Mutating a nanobody against a TfoX/Sxy family protein

The target was a TfoX/Sxy family protein from Betaproteobacteria, possibly a single domain of it. Its site was a largely hydrophobic surface formed by strands, neighbouring helices and loops.

Target sequence: MTFVHGLRVRGMFSGYGIFQEDCMFALIIADQLYFKADATTRIAFEAKGLHPFTYAARGKLVEVQYFEAPPEVFDEIDAMRLWVNKALLAAIGARKPKKASLDLTPH

Starting nanobody (VHH): QVQLVESGGGLVQPGRSLRLSCAASGYIRRYIIMAWYRQAPGKQRELVASIFLSVLTNYADSVKGRFTISRDNGKNTVYLQMNSLKPEDTAVYYCNVGFTPYWGQGTQVTVSS

This is the structural model for those sequences.
Amino acid sequence: MTFVHGLRVRGMFSGYGIFQEDCMFALIIADQLYFKADATTRIAFEAKGLHPFTYAARGKLVEVQYFEAPPEVFDEIDAMRLWVNKALLAAIGARKPKKASLDLTPH
Amino acid sequence: QVQLVESGGGLVQPGRSLRLSCAASGYIRRYIIMAWYRQAPGKQRELVASIFLSVLTNYADSVKGRFTISRDNGKNTVYLQMNSLKPEDTAVYYCNVGFTPYWGQGTQVTVSS
Repeated sequence: MTFVHGLRVRGMFSGYGIFQEDCMFALIIADQLYFKADATTRIAFEAKGLHPFTYAARGKLVEVQYFEAPPEVFDEIDAMRLWVNKALLAAIGARKPKKASLDLTPH
Repeated sequence: QVQLVESGGGLVQPGRSLRLSCAASGYIRRYIIMAWYRQAPGKQRELVASIFLSVLTNYADSVKGRFTISRDNGKNTVYLQMNSLKPEDTAVYYCNVGFTPYWGQGTQVTVSS
């Protein structure tokens, strides 16, 4: 089962996180779509001149591992599939170790 | 400003099908996420189906296998094909785009013997 669901991202920006199951793979901020990247896939974004989302916090510029979506993802089905899959794989690879199926975290 | 016009609702017998359409217009360049919600009397509006770009879909458990969301590639129109309708599907159906606060009037679906 998969779902997409909008969330606000905490901090210095206002927008929506897009999740597949428990993994956020995309952000929408100021009507701009950003895809989750990892150390490998960021090379593909950079090769197209695409930049990560950045925000200022405590006097420092913070890059997040979410890059501008290539414009072709909005009109070309093959590009949609390619770049969404890269984002999903990056999001899965960045996933923290799961808790046990029973919630054992103290409340 | 965004205008949403839902259509295709009606009164049908259980087991029948309906196809809903939503035309979005106004100041919208790219619909990244489009979705269908429904609201039955006395209940909260609930997500029925969503589509990310044209490639990832999600469905509420109650409609899986019966409903199909789709859109024209790169266009501002989203559809909901509703098969094997049940009385519990009775609701006003709304589309939404980009998780914005913009809602249309909705389209009534009534499933009754």

Residues are numbered sequentially along each chain, not by an antibody scheme. At the start, the binder's CDR1 and CDR2 loops spanned the strands and helices, while CDR3 touched target His5 and Tyr16. All structures and binding outcomes here were predicted by computer, and none was measured. Each mutant was built on and compared with the working design, meaning the best one so far.

Mutant 1. The model's output for Phe52Val + Thr57Arg was severely impaired binding. In CDR2, Phe52 had nestled among target Ile18, Phe25, Leu33, Phe35 and Val84, whereas Thr57 had no stable contact. The mutant could not be placed reliably on the target. Valine probably left much of that hydrophobic pocket empty, although the arginine may also have contributed.

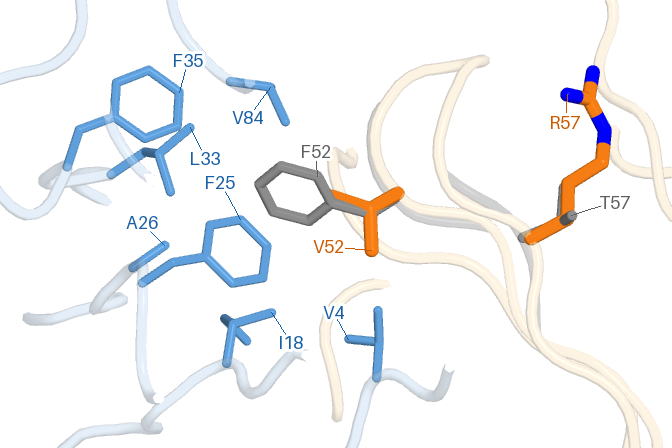
Phe52Val + Thr57Arg overlaid on the earlier pose, with old side chains gray, new ones orange and target residues, including Ile18, Phe25 and Leu33, blue. The close-ups each come from a single predicted structure, whose polar contacts are dashed; the description keeps to bonds found in a majority of the models.

Mutant 2. For Arg30Lys + Thr57Ile, the predicted call was greatly reduced binding. Arg30 in CDR1 had rested against target Phe74, and no dependable pose remained. Lysine kept the charge but lacked the flat guanidinium group that suits an aromatic face. Binder Thr57 had again been replaced, however, so either mutation could have been responsible.

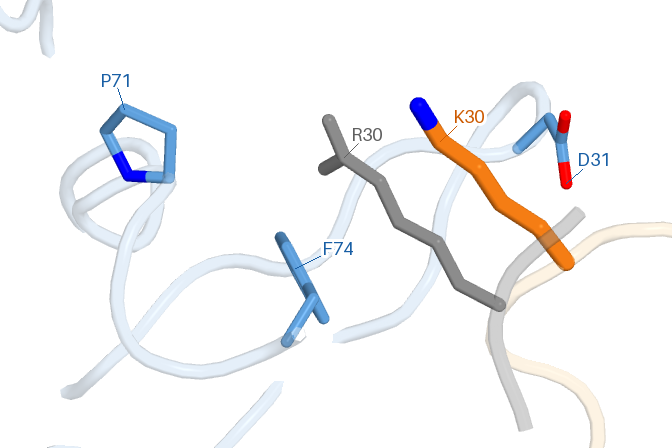
Arg30Lys beside target Asp31, Pro71 and Phe74.

Mutant 3. Where Arg30Gln + Phe99Asp was made, predicted affinity fell steeply. Binder Arg30 had touched target Phe74, and Phe99 in CDR3 had lain against target His5 and Tyr16. The new contacts were uncertain, but trading a ring for a small charged group plausibly sacrificed aromatic packing.

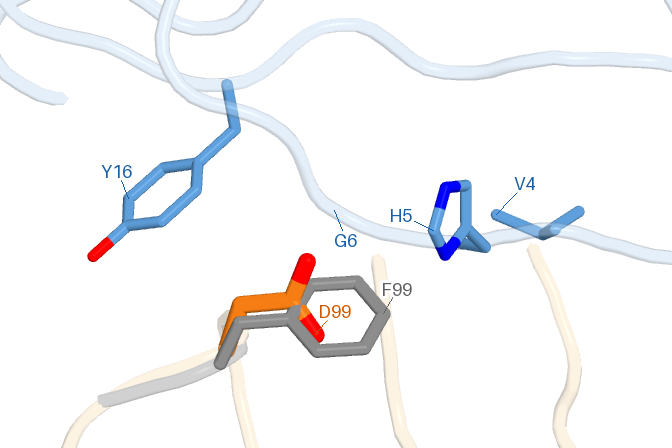
Phe99Asp overlaid on the earlier pose near target His5 and Tyr16.

Mutant 4. With Arg30Leu + Ser50Trp, modelled binding deteriorated sharply versus the working design. No convincing complex emerged. Leucine removed the binder arginine beside target Phe74, while Ser50 in CDR2 had no consistent contact to lose. A bulky tryptophan there may have crowded its neighbours.

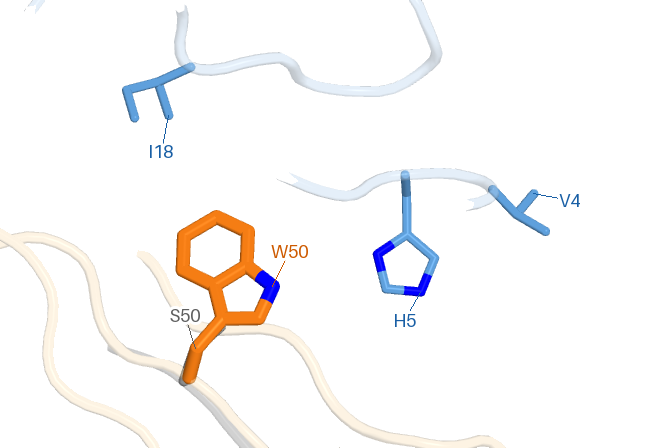
Ser50Trp with target Val4, His5 and Ile18.

Mutant 5. The model returned badly impaired binding for Ser54Pro + Tyr59His. In CDR2, Ser54 had leaned on target Met80 and Tyr59 had only grazed target Thr2. Proline restricts the backbone and may have distorted the loop, though there was no trustworthy pose to confirm this.

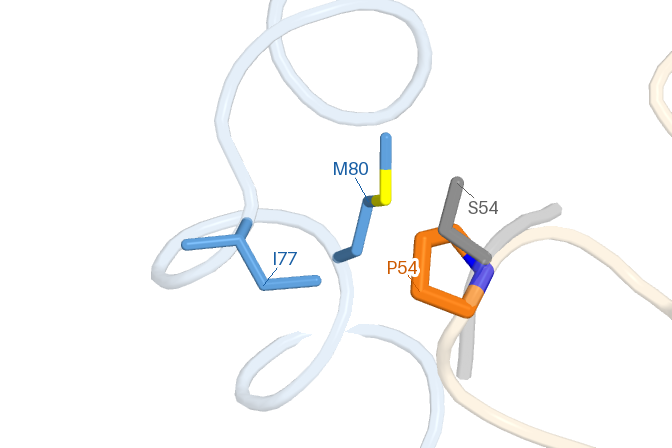
Ser54Pro superimposed on the earlier pose beside target Ile77 and Met80.

Mutant 6. Val55Ile + Phe99Ser was predicted to reduce binding heavily. Val55 in CDR2 had met the target's helical Ile77 and Met80, and the mutant found no clear placement. Isoleucine's extra carbon may have fitted poorly, or serine may have given up too much packing against target His5 and Tyr16.

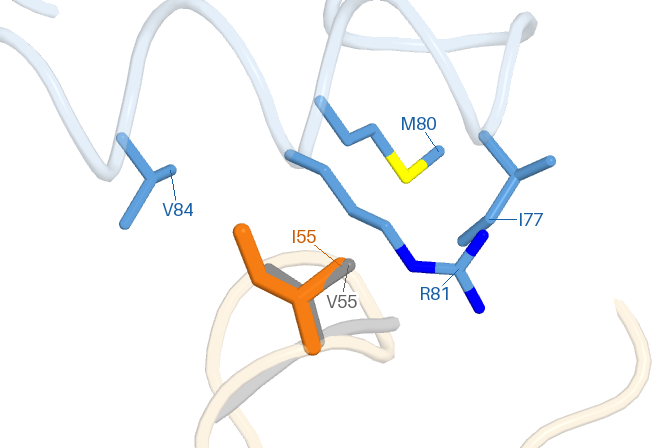
Val55Ile overlaid on the earlier pose near target Ile77, Met80 and Arg81.

Mutant 7. Where Ile28Thr + Phe99Leu was introduced, computed affinity dropped a long way. Binder Ile28, in CDR1, had no regular partner, and the mutant's pose was unresolved. Leucine kept binder position 99 hydrophobic but perhaps could not replace the ring against target His5 and Tyr16. An indirect effect on CDR1 was also possible.

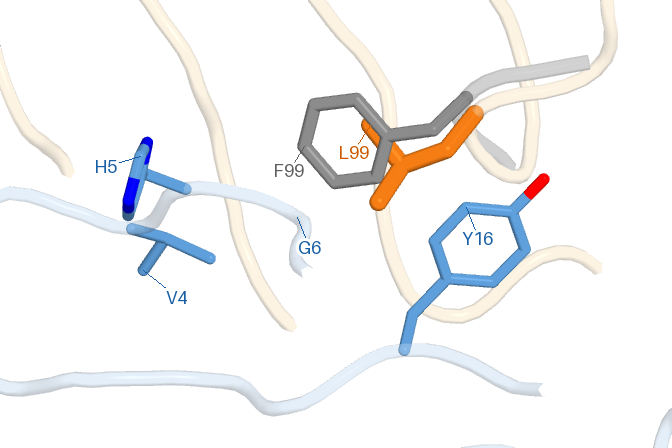
Phe99Leu superimposed on the earlier pose near target His5 and Tyr16.

Mutant 8. With Ile32Ala + Asn58Ile, predicted binding became far worse than the working design's. Ile32 in CDR1 had bridged target Ile28, Leu33 and Phe74, while Asn58 in CDR2 had touched target Thr2. No reliable pose survived. Alanine was probably too short to span that hydrophobic patch, although its effect was not isolated.

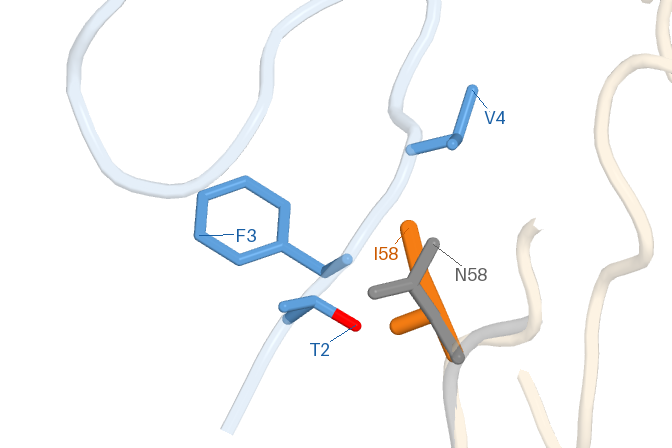
Asn58Ile overlaid on the earlier pose beside target Thr2, Phe3 and Val4.

Mutant 9. The model's output for Thr57His + Tyr59Gly was strongly impaired binding. Between them, these CDR2 residues had merely brushed target Thr2, so contacts did not explain the result or the lack of a credible pose. Glycine may have loosened the nanobody's own structure.

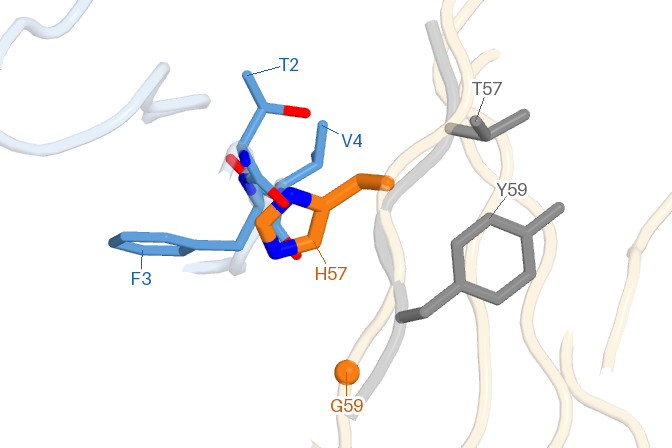
Thr57His + Tyr59Gly overlaid on the earlier pose near target Thr2, Phe3 and Val4.

Mutant 10. For Ile32Val + Val55Ser, the predicted call was much weaker binding. Both mutations trimmed hydrophobic binder side chains, one facing target Ile28, Leu33 and Phe74, the other target Ile77 and Met80. The complex became uncertain, plausibly because less nonpolar surface could be buried. The starting sequence remained the working design.

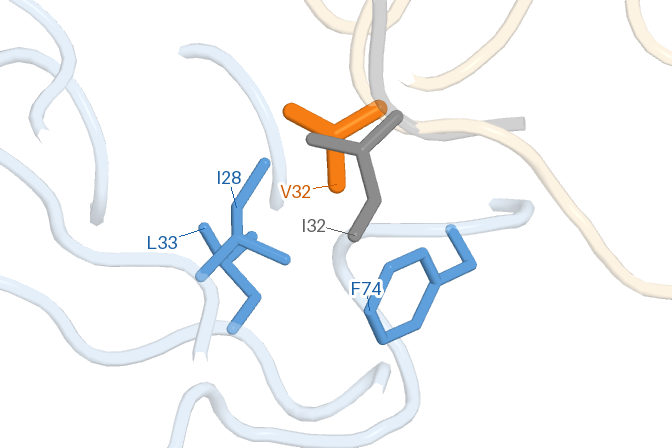
Ile32Val superimposed on the earlier pose among target Ile28, Leu33 and Phe74.

Mutant 11. Where Leu53Trp + Asn58Asp was made, predicted affinity climbed. In CDR2, Trp53 kept leucine's partners, target Phe74 and Met80, and its broad ring plausibly suited their aromatic and sulfur-containing side chains. Asp58 lay against target Gly6 and Leu7, whereas the asparagine had touched Thr2. The pose also shifted: binder Arg29 took over the contact with target Phe74, binder Arg30 moved against target Asp31 to form a salt bridge, and binder Ser54 left target Met80. Neither mutation could be credited alone, and both were carried into the working design.

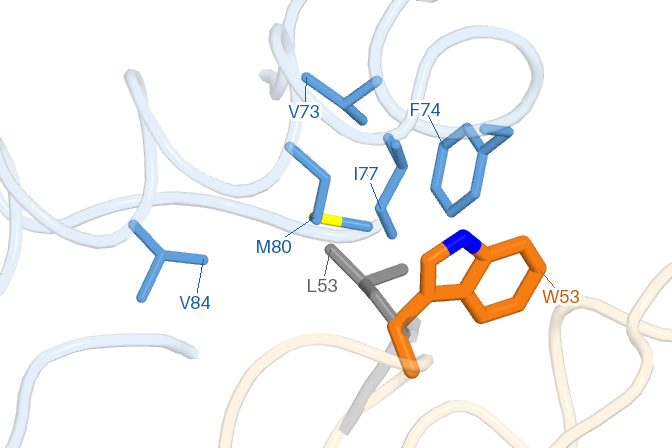
Leu53Trp with target Phe74, Ile77 and Met80.

Mutant 12. With Ser54Ala + Gly98Leu, modelled binding held roughly steady versus the working design. Binder position 54 only skimmed target Ile77 with either side chain. In CDR3, Leu98 settled against target Val9, which glycine had hardly reached, but packing was lost between binder Arg30 and target Asp31, and between binder Ile33 and target Leu7. Gains and losses may have cancelled, and the pair was not kept.

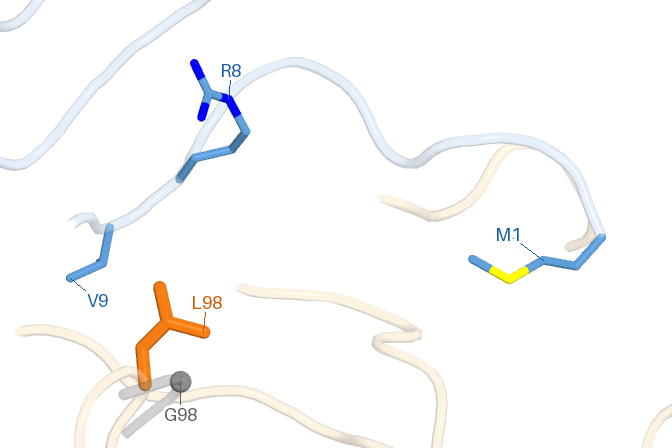
Gly98Leu beside target Met1, Arg8 and Val9.

Mutant 13. The model returned severely impaired binding for Tyr27Lys + Ser50Ile. In the shifted pose, binder Ser50 had hydrogen-bonded to the backbone of target Leu7, and Tyr27 in CDR1 had lightly touched target Asp31. The mutant had no dependable placement. Isoleucine added bulk and lacked the hydroxyl, a likely cost that any attraction between the lysine and target Asp31 did not offset.

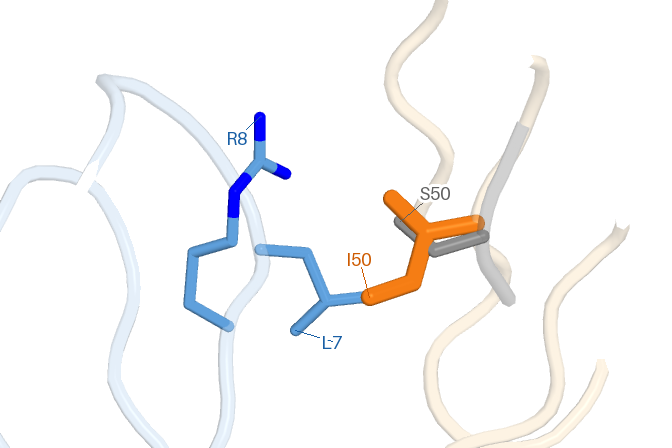
Ser50Ile overlaid on the earlier pose near target Leu7 and Arg8.

Mutant 14. Ile33Val + Phe52Tyr was predicted to reduce binding greatly. Ile33 in CDR1 had covered target Leu7, Val9 and Ile18, while binder Phe52 had sat among target Leu7, Ile18, Phe25, Leu33 and Val84. These conservative changes left no convincing pose. Valine may have opened a gap, and tyrosine may have pushed a hydroxyl into nonpolar surroundings.

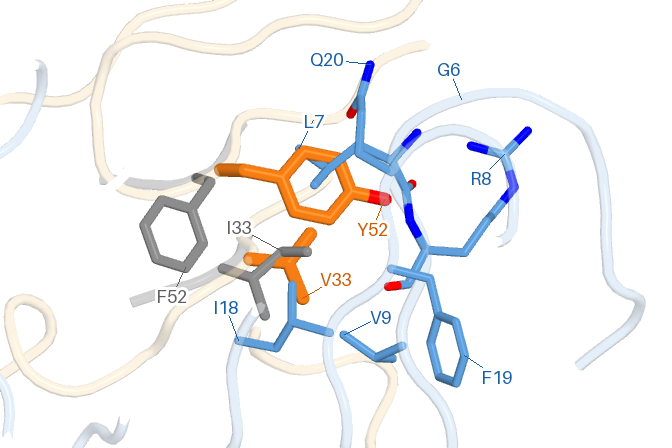
Ile33Val + Phe52Tyr superimposed on the earlier pose near target Leu7, Val9, Ile18 and Gln20.

Mutant 15. Where Ile33Lys + Ser50Thr was introduced, computed affinity plunged. No new contacts could be assigned with confidence. Lysine would have brought a charge against target Leu7, Val9 and Ile18, which is usually costly. Threonine retained a hydroxyl, but its added methyl may have disturbed the hydrogen bond to target Leu7.

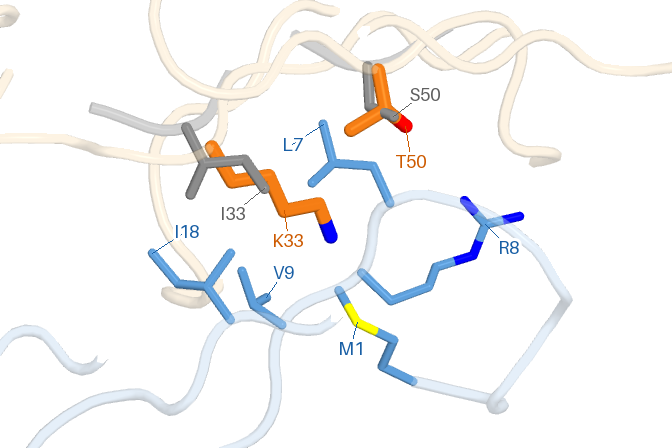
Ile33Lys + Ser50Thr overlaid on the earlier pose near target Leu7, Val9 and Ile18.

Mutant 16. With Gly98Leu + Phe99Gly, predicted binding improved over the working design. The bulk in CDR3 moved back one position: Leu98 lay against target Arg8 and Val9, where glycine had only grazed Val9. Gly99 gave up the ring's packing on target Val9 and Tyr16, keeping just a faint touch on Val9. Binder Asp58 also gained a hydrogen bond to the backbone of target Gly6. Since Gly98Leu had brought no clear gain alongside Ser54Ala, Gly99 may have given the leucine room or flexibility. The earlier replacements of Phe99 had lacked both Leu98 and the shifted pose. Both mutations were kept.

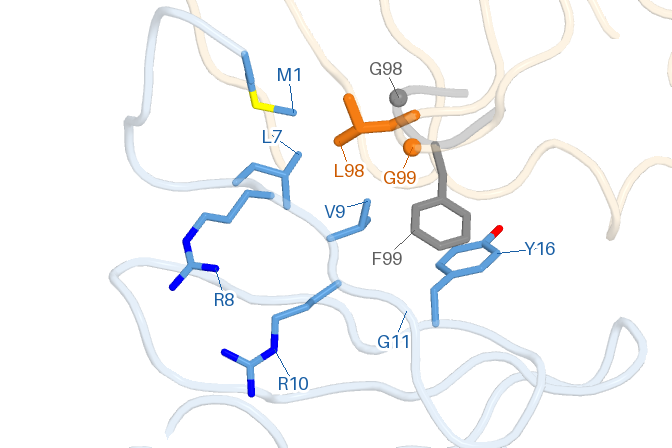
Gly98Leu + Phe99Gly with target Arg8, Val9 and Tyr16.

The best design overall carried Leu53Trp + Asn58Asp + Gly98Leu + Phe99Gly. Its predicted binding was far better than the starting nanobody's, and its interface was modelled with confidence.

Final sequence: QVQLVESGGGLVQPGRSLRLSCAASGYIRRYIIMAWYRQAPGKQRELVASIFWSVLTDYADSVKGRFTISRDNGKNTVYLQMNSLKPEDTAVYYCNVLGTPYWGQGTQVTVSS

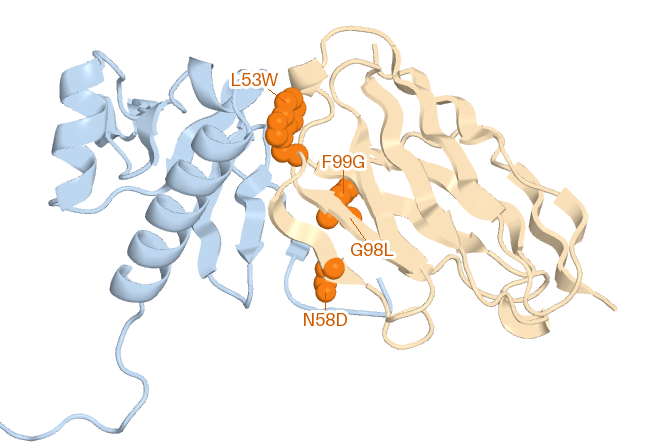
The whole final complex, with the target pale blue, the binder pale orange and side chains that differ from the start as orange spheres.

For this target, the predictions favored a closely fitted hydrophobic centre. Binder Ile32, Ile33, Phe52 and Leu56 covered the strands and adjoining helical residues, while Trp53 and Val55 supplied a broad ring and a compact branched side chain around target Met80. CDR3 did best with leucine at 98, against target Arg8 and Val9, followed by glycine. The favored polar contacts ran from binder Ser50 and Asp58 to the target backbone around Gly6 and Leu7, and from binder Arg30 to target Asp31.

The predictions disfavored mutants that shrank the central hydrophobic residues or made them more polar, enlarged binder Ser50, replaced Arg30 or put proline at 54. Mutants altering binder Thr57 or Tyr59 also fared poorly, so sparse target contact was no guarantee that a position could be changed safely. Because every mutant carried two mutations, these preferences apply more firmly to the combinations than to any single residue.